# An antibody Fv against a divergent AAA domain protein

## The covered surface

The starting Fv lay across one face of a target helix, where aliphatic and aromatic side chains mixed with charged ones, and extended onto a methionine-bearing patch that included the C-terminal tail. The target was a divergent AAA domain protein from Lachnospiraceae, possibly a single domain of it. Nothing was assayed: all structures and all effects on binding were model predictions.

Target sequence: MPINADNLSKSADKVSKNADNLSAQYRLILNYVKENKKITSHQAELLLKVKQRRAREILSKMTQSGMLKKQGAYRSTIYVMNDRM

Starting Fv: VH: DVQLVESGGGLVQPGGSLRLSCTVSGISLSSTDMTWVRQAPGKGLEYIGYISTGGSTYYADSVKGRFTISKDTSKNTVYLQMNSLRAEDTAVYYCARQLGLMYATPLWGQGTLVTVSS VL: DIQMTQSPSTLSASVGDRVTITCQSSQNLGDSNYLSWYQQKPGKAPKLLIYWADFPLSGVPSRFSGSGSGTEFTLTISSLQPDDFATYYCAGARSTPLFTFGQGTKLEIK

Predicted structure:
Amino acid sequence: MPINADNLSKSADKVSKNADNLSAQYRLILNYVKENKKITSHQAELLLKVKQRRAREILSKMTQSGMLKKQGAYRSTIYVMNDRM
Amino acid sequence: DVQLVESGGGLVQPGGSLRLSCTVSGISLSSTDMTWVRQAPGKGLEYIGYISTGGSTYYADSVKGRFTISKDTSKNTVYLQMNSLRAEDTAVYYCARQLGLMYATPLWGQGTLVTVSS
Amino acid sequence: DIQMTQSPSTLSASVGDRVTITCQSSQNLGDSNYLSWYQQKPGKAPKLLIYWADFPLSGVPSRFSGSGSGTEFTLTISSLQPDDFATYYCAGARSTPLFTFGQGTKLEIK
């Protein structure tokens, strides 16, 4: 379906709402890390009330953007604040 | 660590053109959004433009049609092409890293001065 | 387009004072409150202090705090220090990467 002014407006609303939801999730994770020094994917799963795959996806996006740093590997993976944003 | 260094500022006559560069080190331009902000002497900050990781650009109305933002990922450099310059374009020009969902700029260069005067 | 209006334009205060700077947006900034606060000293680039209205950047002294939602936002310095002499800017955004700076508040230490 081609994008026009009406469809673009509705599409922009959807994109804005999704970004707002993701920003809220980022904020929860960053607050957790500030208080607890680190977060694991399991802790993010519980904090955000999402499945583990989604929690890992969110943490990966935050790491890619530079908000977090990933340390360790596999079962020892943690995420900490990136103080060099 | 991430650094941003602006260059290319100087004196230019009204109606002239100038290209500014922002060289980025410590991260790839493919992983960050970049912003240009200017500040006229003794005045406030003015957002002038943005380039996304994917190369999409947005401009403030005050410069739209005269300024163009581009980047060369192989040189890890963002450019600001300024055409049809006017006296009111006289300012220190900053490049800054913008983090998408932050809607804020946690990292700024030192700025480069552009003076538009006859 | 979003307009950001700061007040006051100039504020004089003494070391140890609690100071509050306000920023009003022409539009509701939404649930995520994409509002940020910057500090700038003469001859230097601005520094980000607060984003998402009330989230401090890592390393920002705890005396700095942000609050507010919708259209009205505040930056508070709980106990003013000599290093806090500067000009402060807010910047607001809603649904695009573009954001608008307020006109600035010059904080002068009495």
């Amino acid at each position: 379906m081609p994008i026009n002014a009406d469809n673009l407006s509705k599409s922009a609303d959807k994109v804005s709402k999704n970004a707002d939801n993701l920003s809220a999730q980022y904020r929860l994770i960053l607050n957790y890390v500030k208080e607890n020094k680190k977060i694991t994917s399991h802790q993010a799963e519980l904090l955000l009330k999402v499945k583990q795959r989604r929690a890992r996806e969110i943490l990966s996006k935050m790491t890619q953007s530079g908000m977090l740093k990933k340390q360790g590997a596999y079962r020892s993976t943690i995420y900490v604040m990136n103080d060099r944003m | 660590d991430v650094q941003l260094v602006e260059s290319g500022g100087g004196l230019v006559q009204p109606g002239g053109s100038l290209r500014l560069s922002c060289t980025v080190s410590g991260i790839s331009l493919s992983s960050t959004d970049m912003t240009w902000v200017r500040q006229a002497p003794g005045k406030g900050l003015e957002y002038i433009g943005y380039i996304s990781t994917g190369g999409s650009t947005y401009y403030a109305d005050s410069v739209k049609g005269r300024f163009t933002i581009s980047k060369d990922t192989s040189k890890n450099t963002v450019y600001l092409q300024m055409n049809s310059l006017r006296a009111e374009d006289t300012a220190v020009y900053y490049c800054a890293r913008q983090l998408g969902l932050m809607y804020a700029t946690p990292l700024w260069g030192q700025g480069t001065l552009v003076t538009v005067s006859s | 387009d979003i307009q950001m209006t700061q007040s006051p334009s100039t504020l004089s205060a003494s070391v140890g004072d609690r100071v509050t700077i306000t920023c009003q947006s022409s539009q509701n900034l939404g649930d995520s409150n994409y509002l940020s606060w910057y500090q700038q000293k003469p001859g230097k680039a601005p520094k980000l202090l607060i984003y998402w209205a009330d989230f401090p950047l890592s390393g920002v002294p705890s005396r700095f705090s942000g609050s507010g939602s919708g259209t009205e936002f505040t930056l508070t310095i709980s106990s003013l220090q000599p290093d806090d002499f500067a000009t402060y800017y807010c910047a607001g955004a809603r649904s695009t990467p573009l954001f608008t700076f307020g006109q600035g508040t010059k904080l002068e230490i009495k």

Heavy- and light-chain residues carry the prefixes H: and L:, and target residues carry none. Numbering is sequential along each chain and follows no antibody scheme. Each trial was built on and compared with the reference, the best design up to that point.

## CDR-H3 and the light-chain loops

Trial 1 combined H:R97E and L:Y34S. In CDR-H3, H:R97 had hydrogen-bonded to the backbone of S65; in CDR-L1, L:Y34 had bonded to D20 and S23 and rested against the latter. The predicted verdict was a severely impaired binder. The variant could not be placed reliably on the target. Glutamate cannot donate a hydrogen bond as arginine does, and serine lacks tyrosine's reach, so either edit could have been responsible.

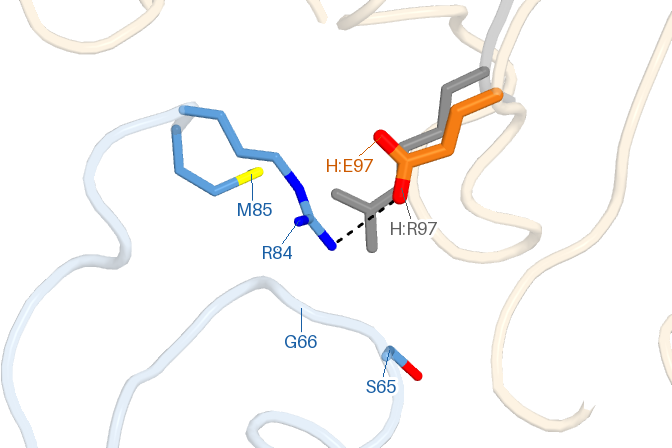
H:R97E beside S65, G66, R84 and M85, with the old side chain in gray, the new one in orange and target residues in blue. The close-ups each come from a single predicted structure, whose polar contacts are dashed; the text follows the consensus of the predictions, so the two can differ.

Trial 2 paired L:S32P in CDR-L1 with L:S58A in CDR-L2. L:S32 had hydrogen-bonded to D20, while L:S58 had sat against D83 and bonded to it. Predicted binding trailed far behind that of the reference, and no dependable arrangement emerged. Both edits removed a hydroxyl facing an aspartate, and proline may also have distorted its loop.

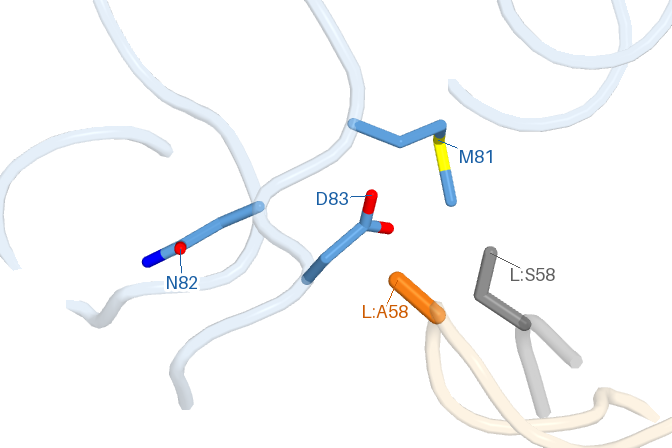
L:S58A with M81, N82 and D83.

Trial 3 introduced H:R97W, H:L99S, L:D54Y and L:F55Q. H:R97 had bonded to S65, and H:L99 had leaned on M85. In CDR-L2, L:D54 had formed a salt bridge with R27, and L:F55 had covered R27, L30, N31 and K34. Binding deteriorated sharply in the model, leaving the complex uncertain. Polar anchors and nonpolar cover were changed together, so the loss could not be assigned to one edit.

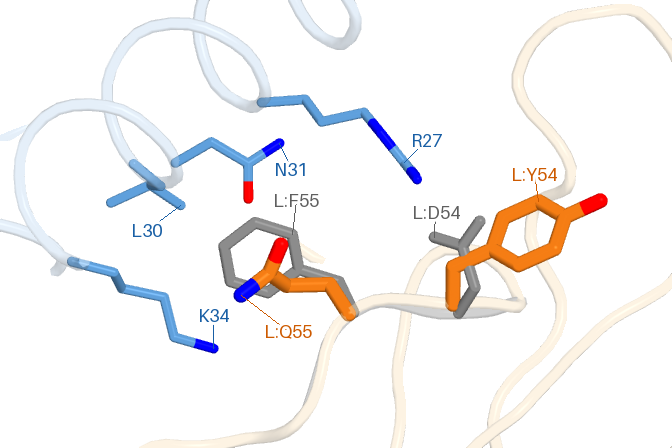
L:F55Q and L:D54Y, overlaid on the earlier pose, with R27, L30, N31 and K34.

Trial 4 tested L:Y34P with L:T96S. The tyrosine had engaged D20 and S23, whereas L:T96, in CDR-L3, had no lasting target contact. Predicted affinity was compromised. L:P34 made no persistent contact, and L:S96 only brushed I3. H:L101 also lost A19 and L22, and the backbone hydrogen bond between L:W52 and R27 disappeared, suggesting that the tyrosine helped seat its neighbours on the helix.

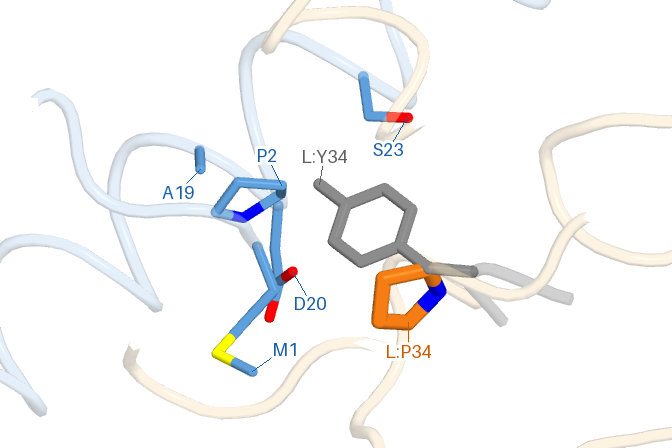
L:Y34P with M1, P2, A19, D20 and S23.

## The helix face and the methionine patch

Trial 5 brought together H:R97L, H:P106Y, L:Y51G and L:F55V. H:R97 had bonded to S65, and L:F55 had spanned the helix from R27 to K34. H:P106 had grazed M85, and the framework residue L:Y51 had grazed L30 and M85. The variant was predicted to associate far less readily than the reference, and its position was unresolved. Leucine's side chain cannot hydrogen-bond, and valine and glycine probably left too little bulk over L30, although these effects were not separated.

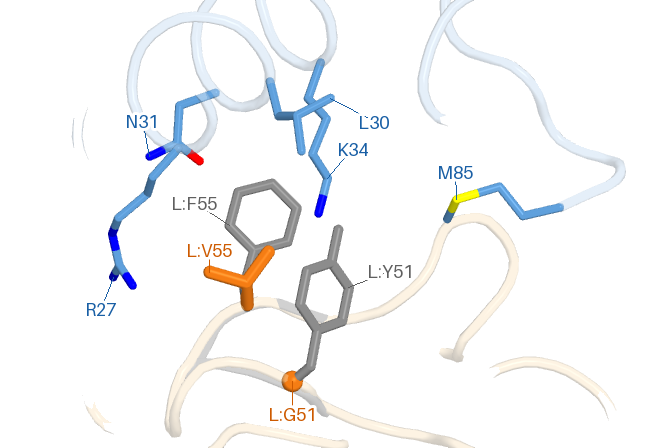
L:F55V and L:Y51G, overlaid on the earlier pose, with R27, L30, N31, K34 and M85.

Trial 6 made H:S31Y and L:D54E. H:S31, in CDR-H1, had lain lightly against Q64, and L:D54 had paired with R27. The model's verdict was a much weaker binder, with no trustworthy placement. Glutamate kept the charge, but its extra length may have spoiled the salt bridge. Alternatively, the bulky tyrosine may have crowded the edge of the interface.

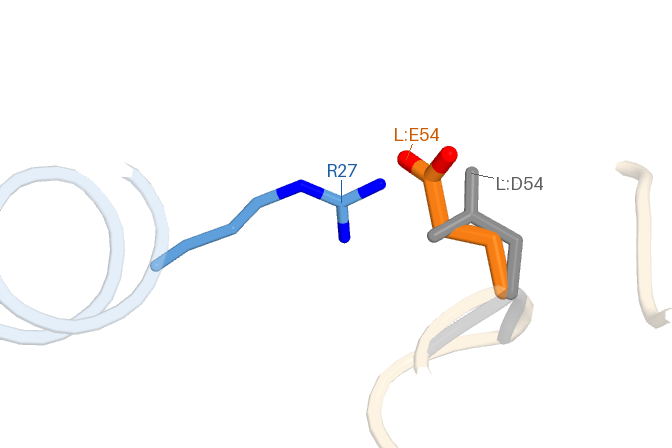
L:D54E, overlaid on the earlier pose, with R27.

Trial 7 combined H:L99I and L:S95T. H:L99 had rested on M85, and L:S95, in CDR-L3, had skimmed S16. Predicted binding surpassed that of the reference, and both edits were carried forward. H:I99 met M67 as well as M85, while L:T95 still only skimmed S16. L:W52 gained contact with M67 and L:L57 with M85, although L:D31 came close to the like-charged D20. Isoleucine's branching plausibly fitted the methionines better, but it was not tested alone.

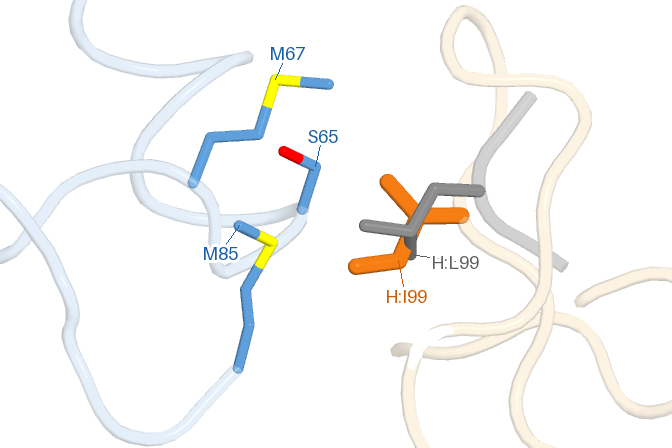
H:L99I with S65, M67 and M85.

Trial 8 placed H:R97Q and H:L101Y in CDR-H3. H:R97 had bonded to the S65 backbone, and H:L101 had nestled among A19, L22 and Y26. Computed binding fell steeply, and the Fv found no well-defined position. Tyrosine may have been too large for the leucine's niche, and glutamine too short to stand in for arginine.

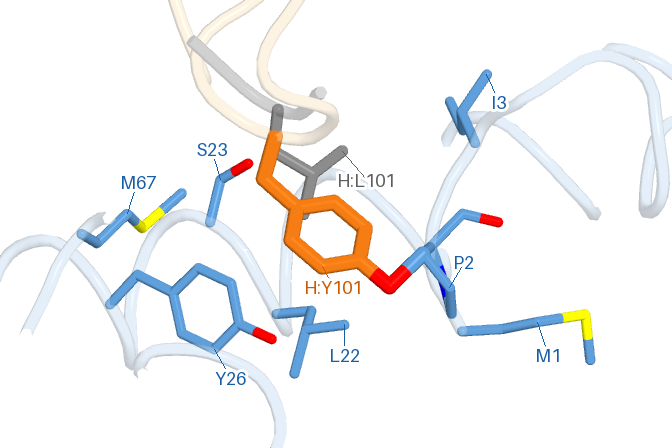
H:L101Y with M1, P2, I3, L22, S23, Y26 and M67.

## CDR-H2, CDR-L2 and CDR-L3

Trial 9 introduced H:T32A, H:Y59K, L:P56L and L:P97Y, in CDR-H1, CDR-H2, CDR-L2 and CDR-L3 respectively. L:P56 had brushed K34, and the others had no regular target contact. Predicted affinity improved, and all four edits entered the reference. The pose shifted, with L:Y97 lying against L8 and hydrogen-bonding to the backbone of S9, and L:L56 forming a backbone hydrogen bond with K34. H:A32 and H:K59 remained without stable contacts. Elsewhere, H:Y58 settled against K10, H:D61 formed a salt bridge with that lysine, and L:Y34 reached V15. Engagement of the target's N-terminal loop probably explained the gain, though no single edit could be credited.

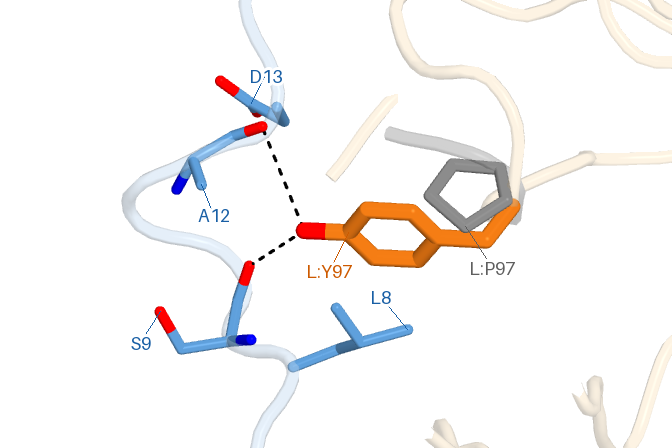
L:P97Y with L8, S9, A12 and D13, the old binder overlaid on the new pose.

Trial 10 altered CDR-H2 with H:G55R and H:Y58S. H:G55 had no sustained contact, whereas H:Y58 had covered L8 and K10. The variant was expected to associate about as readily as the reference, which was retained. H:R55 found no partner, and H:S58 only grazed A5 and D6. The salt bridge from H:D61 to K10 and the hydrogen bond from L:S32 to D20 were lost. The contacts did not explain why these losses cost so little.

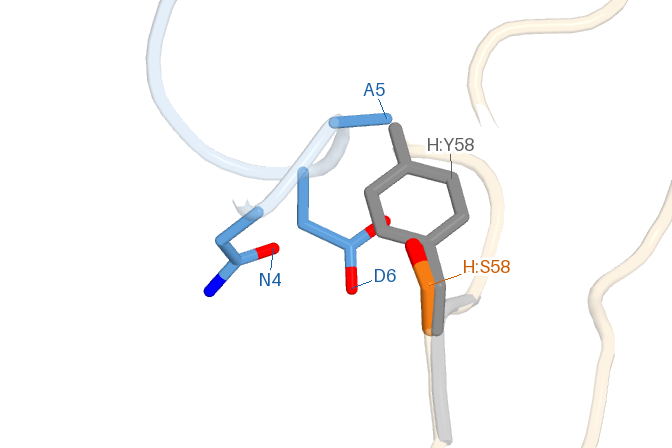
H:Y58S with N4, A5 and D6, the old binder overlaid on the new pose.

Trial 11 paired H:Y58W with L:F55R. H:Y58 had lain over L8 and K10, and L:F55 over R27, L30 and K34. The predicted verdict was a greatly impaired binder, for which no reliable complex was obtained. Arginine put a positive charge between R27 and K34, making repulsion a likely addition to the loss of the ring. Tryptophan's bulk may also have contributed.

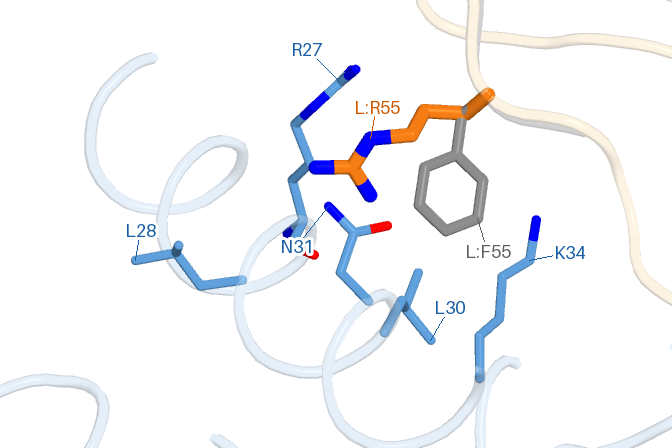
L:F55R, overlaid on the earlier pose, with R27, L28, L30, N31 and K34.

Trial 12 tested H:G54Y and L:W52M. H:G54, in CDR-H2, had no consistent target contact, while L:W52, in CDR-L2, had spread across S23, Y26, R27 and L30. Modelled binding fell far short of the reference, and the placement became uncertain. A flexible methionine probably could not replace the broad indole ring, although losing the glycine might also have strained CDR-H2.

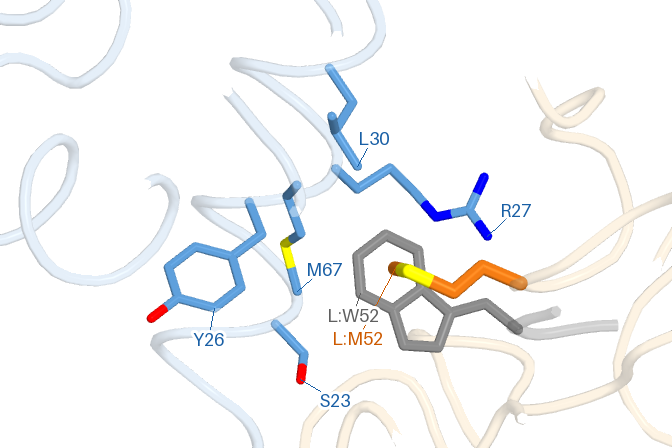
L:W52M with S23, Y26, R27, L30 and M67.

## The CDR3 loops and their neighbours

Trial 13 made H:I99Y and H:L107S in CDR-H3. H:I99 had contacted S65, M67 and M85, and H:L107 had met M85 only lightly. Binding deteriorated in the prediction. H:Y99 kept S65 and M67 but lost M85, which H:S107 still grazed. A flat, polar-tipped ring may have suited this patch less well than isoleucine, with the smaller serine possibly adding to the loss.

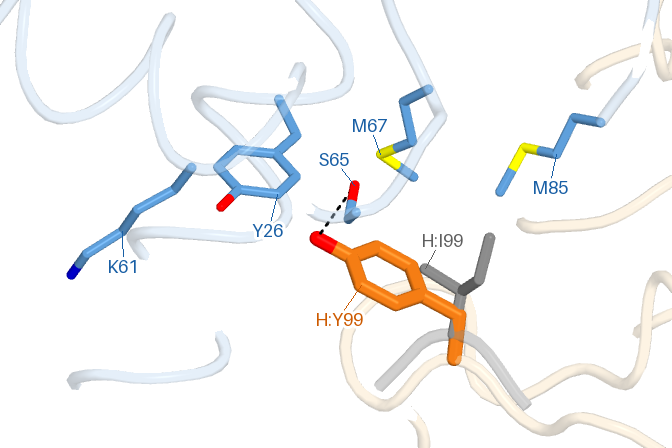
H:I99Y with Y26, K61, S65, M67 and M85.

Trial 14 combined H:Y103I and L:F55D. H:Y103, in CDR-H3, had leaned on V15, and L:F55 had covered R27, L30 and K34. Predicted affinity was severely compromised. L:D55 formed salt bridges with R27 and K34, and L:Y51 gained contact with L30, but H:I103 only brushed V15 and H:I99 lost M85. Exposed salt bridges often yield little because the charges must shed water, and here they apparently did not repay the loss of both aromatic rings.

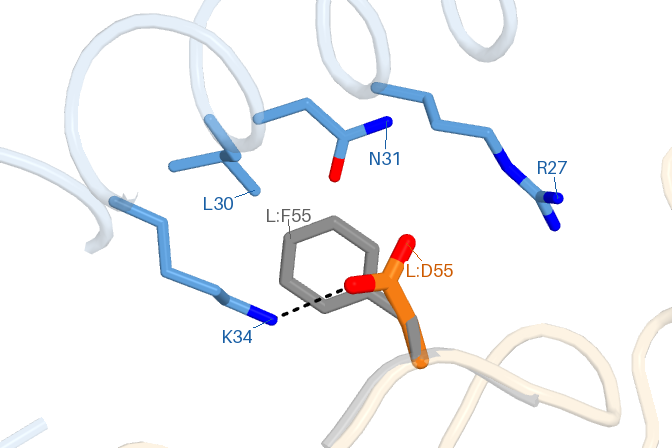
L:F55D with R27, L30, N31 and K34.

Trial 15 introduced H:G100E in CDR-H3 and L:F99V in CDR-L3. Neither old residue had a lasting target contact. The variant was predicted to associate more readily than the reference, and both edits were kept. H:E100 merely grazed M67, and L:V99 formed no stable contact, so direct contacts did not account for the gain. An effect on loop shape or on the pairing of the chains was possible.

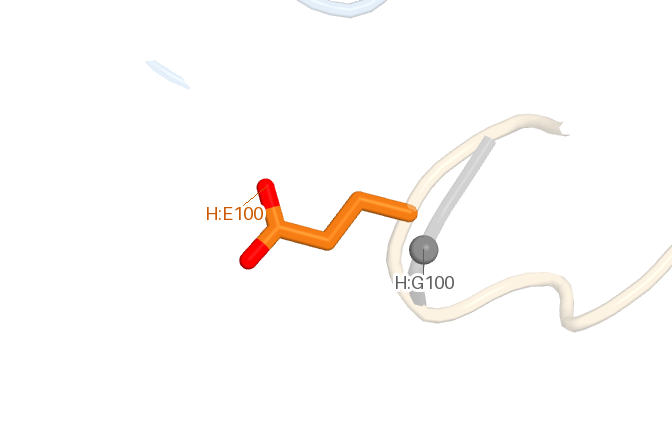
H:G100E, with no target residue near enough to be drawn.

Trial 16 paired H:I99V with L:Y34M. H:I99 had rested against S65 and M67. L:Y34 had contacted V15 and S23 and hydrogen-bonded to D20, S23 and the backbone of A19. The computed verdict was an impaired binder. H:V99 lay against M85 instead, and L:M34 kept only V15. H:R97 gained a bond to the Q64 backbone, but H:L101 lost A19 and its backbone bond with S23, and L:W52 lost S23. The loosening resembled that with L:Y34P, again suggesting that the tyrosine organised this region, though the shorter valine may have shared the blame.

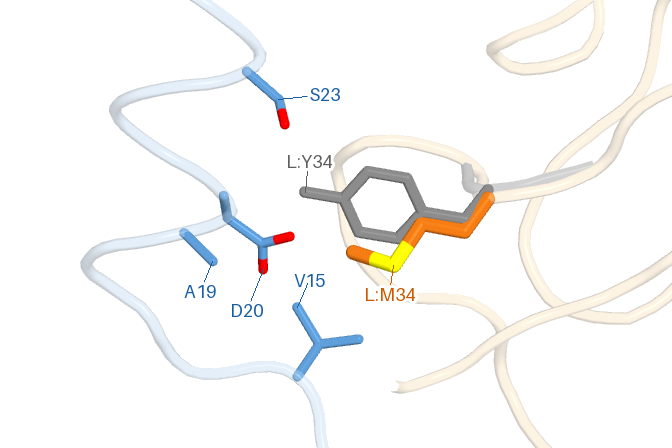
L:Y34M with V15, A19, D20 and S23.

Trial 17 combined H:Y50F, L:N28Q, L:F55P and L:Y97F. H:Y50, in CDR-H2, had touched L8, and L:N28, in CDR-L1, had no steady partner. L:F55 had covered R27, L30 and K34, while L:Y97 had met L8 and bonded to the S9 backbone. Predicted binding lagged far behind that of the reference. H:F50 kept L8, L:Q28 stayed unengaged, and L:P55 retained only R27. L:F97 contacted L8, S9, K10 and D13 but lacked the hydrogen bond. New contacts joined H:Y103 and L:R94 to V15 and L:Y51 to L30, while the L:D31–D20, L:Y34–A19 and L:R94–D13 polar links were lost. Reduced cover of the helix and the missing L:Y97 hydroxyl were both plausible causes.

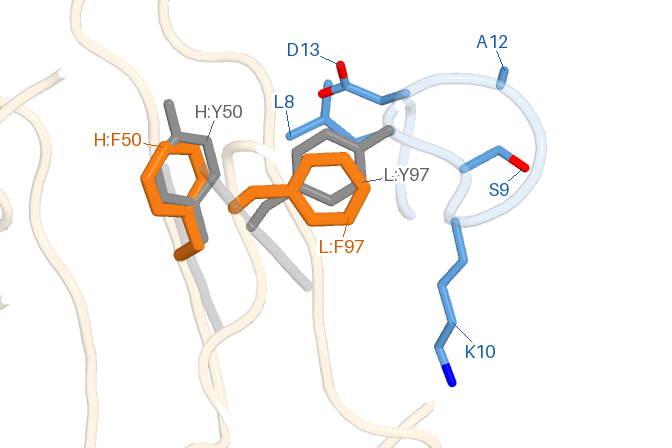
L:Y97F and H:Y50F with L8, S9, K10, A12 and D13.

## The complete interface

The best design came from trial 15 and carried H:T32A, H:Y59K, H:L99I, H:G100E, L:P56L, L:S95T, L:P97Y and L:F99V. It was predicted to bind far better than the starting Fv, with a confidently modelled interface.

Final Fv: VH: DVQLVESGGGLVQPGGSLRLSCTVSGISLSSADMTWVRQAPGKGLEYIGYISTGGSTYKADSVKGRFTISKDTSKNTVYLQMNSLRAEDTAVYYCARQIELMYATPLWGQGTLVTVSS VL: DIQMTQSPSTLSASVGDRVTITCQSSQNLGDSNYLSWYQQKPGKAPKLLIYWADFLLSGVPSRFSGSGSGTEFTLTISSLQPDDFATYYCAGARTTYLVTFGQGTKLEIK

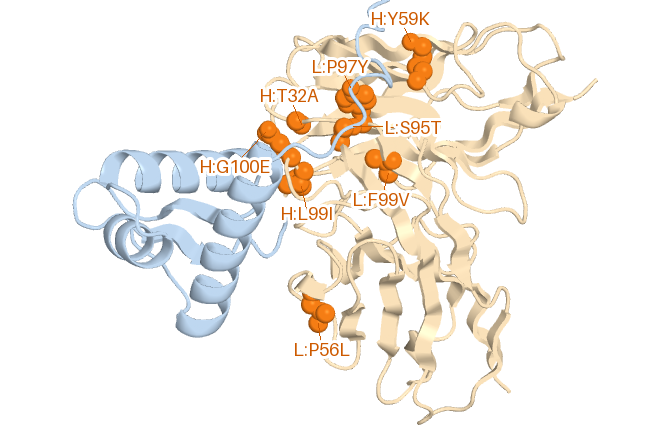
The final complex, with the target in pale blue, the binder in pale orange and side chains that differ from the start as orange spheres.

Because every trial combined edits, the preferences at individual positions were inferences. On the helix, the predictions favored broad aromatic cover from L:W52 and L:F55, an aliphatic H:L101 among A19, L22 and Y26, and a tyrosine at L:34, whose ring and hydroxyl together engaged the stretch from V15 to S23. Short polar side chains bordered this core, with L:D54 facing R27 and L:S32 facing D20.

At the methionine patch, they favored isoleucine at H:99 against S65 and M67, with H:M102 covering M67 and M85, H:R97 bonding to the S65 backbone and L:S58 bonding to D83. On the N-terminal loop, they favored a tyrosine at L:97 that could meet both L8 and the S9 backbone. In the final model this loop also formed salt bridges, D6 with H:K59, K10 with H:D61 and D13 with L:R94, although the H:D61 link and the H:Y58 ring appeared dispensable in trial 10.

The predictions disfavored every design that replaced L:F55, H:R97, L:Y34 or L:D54. The changes to avoid were giving up aromatic cover of the helix, even for complementary charges, placing a positive charge between R27 and K34, and assuming that a conservative edit would preserve a polar anchor.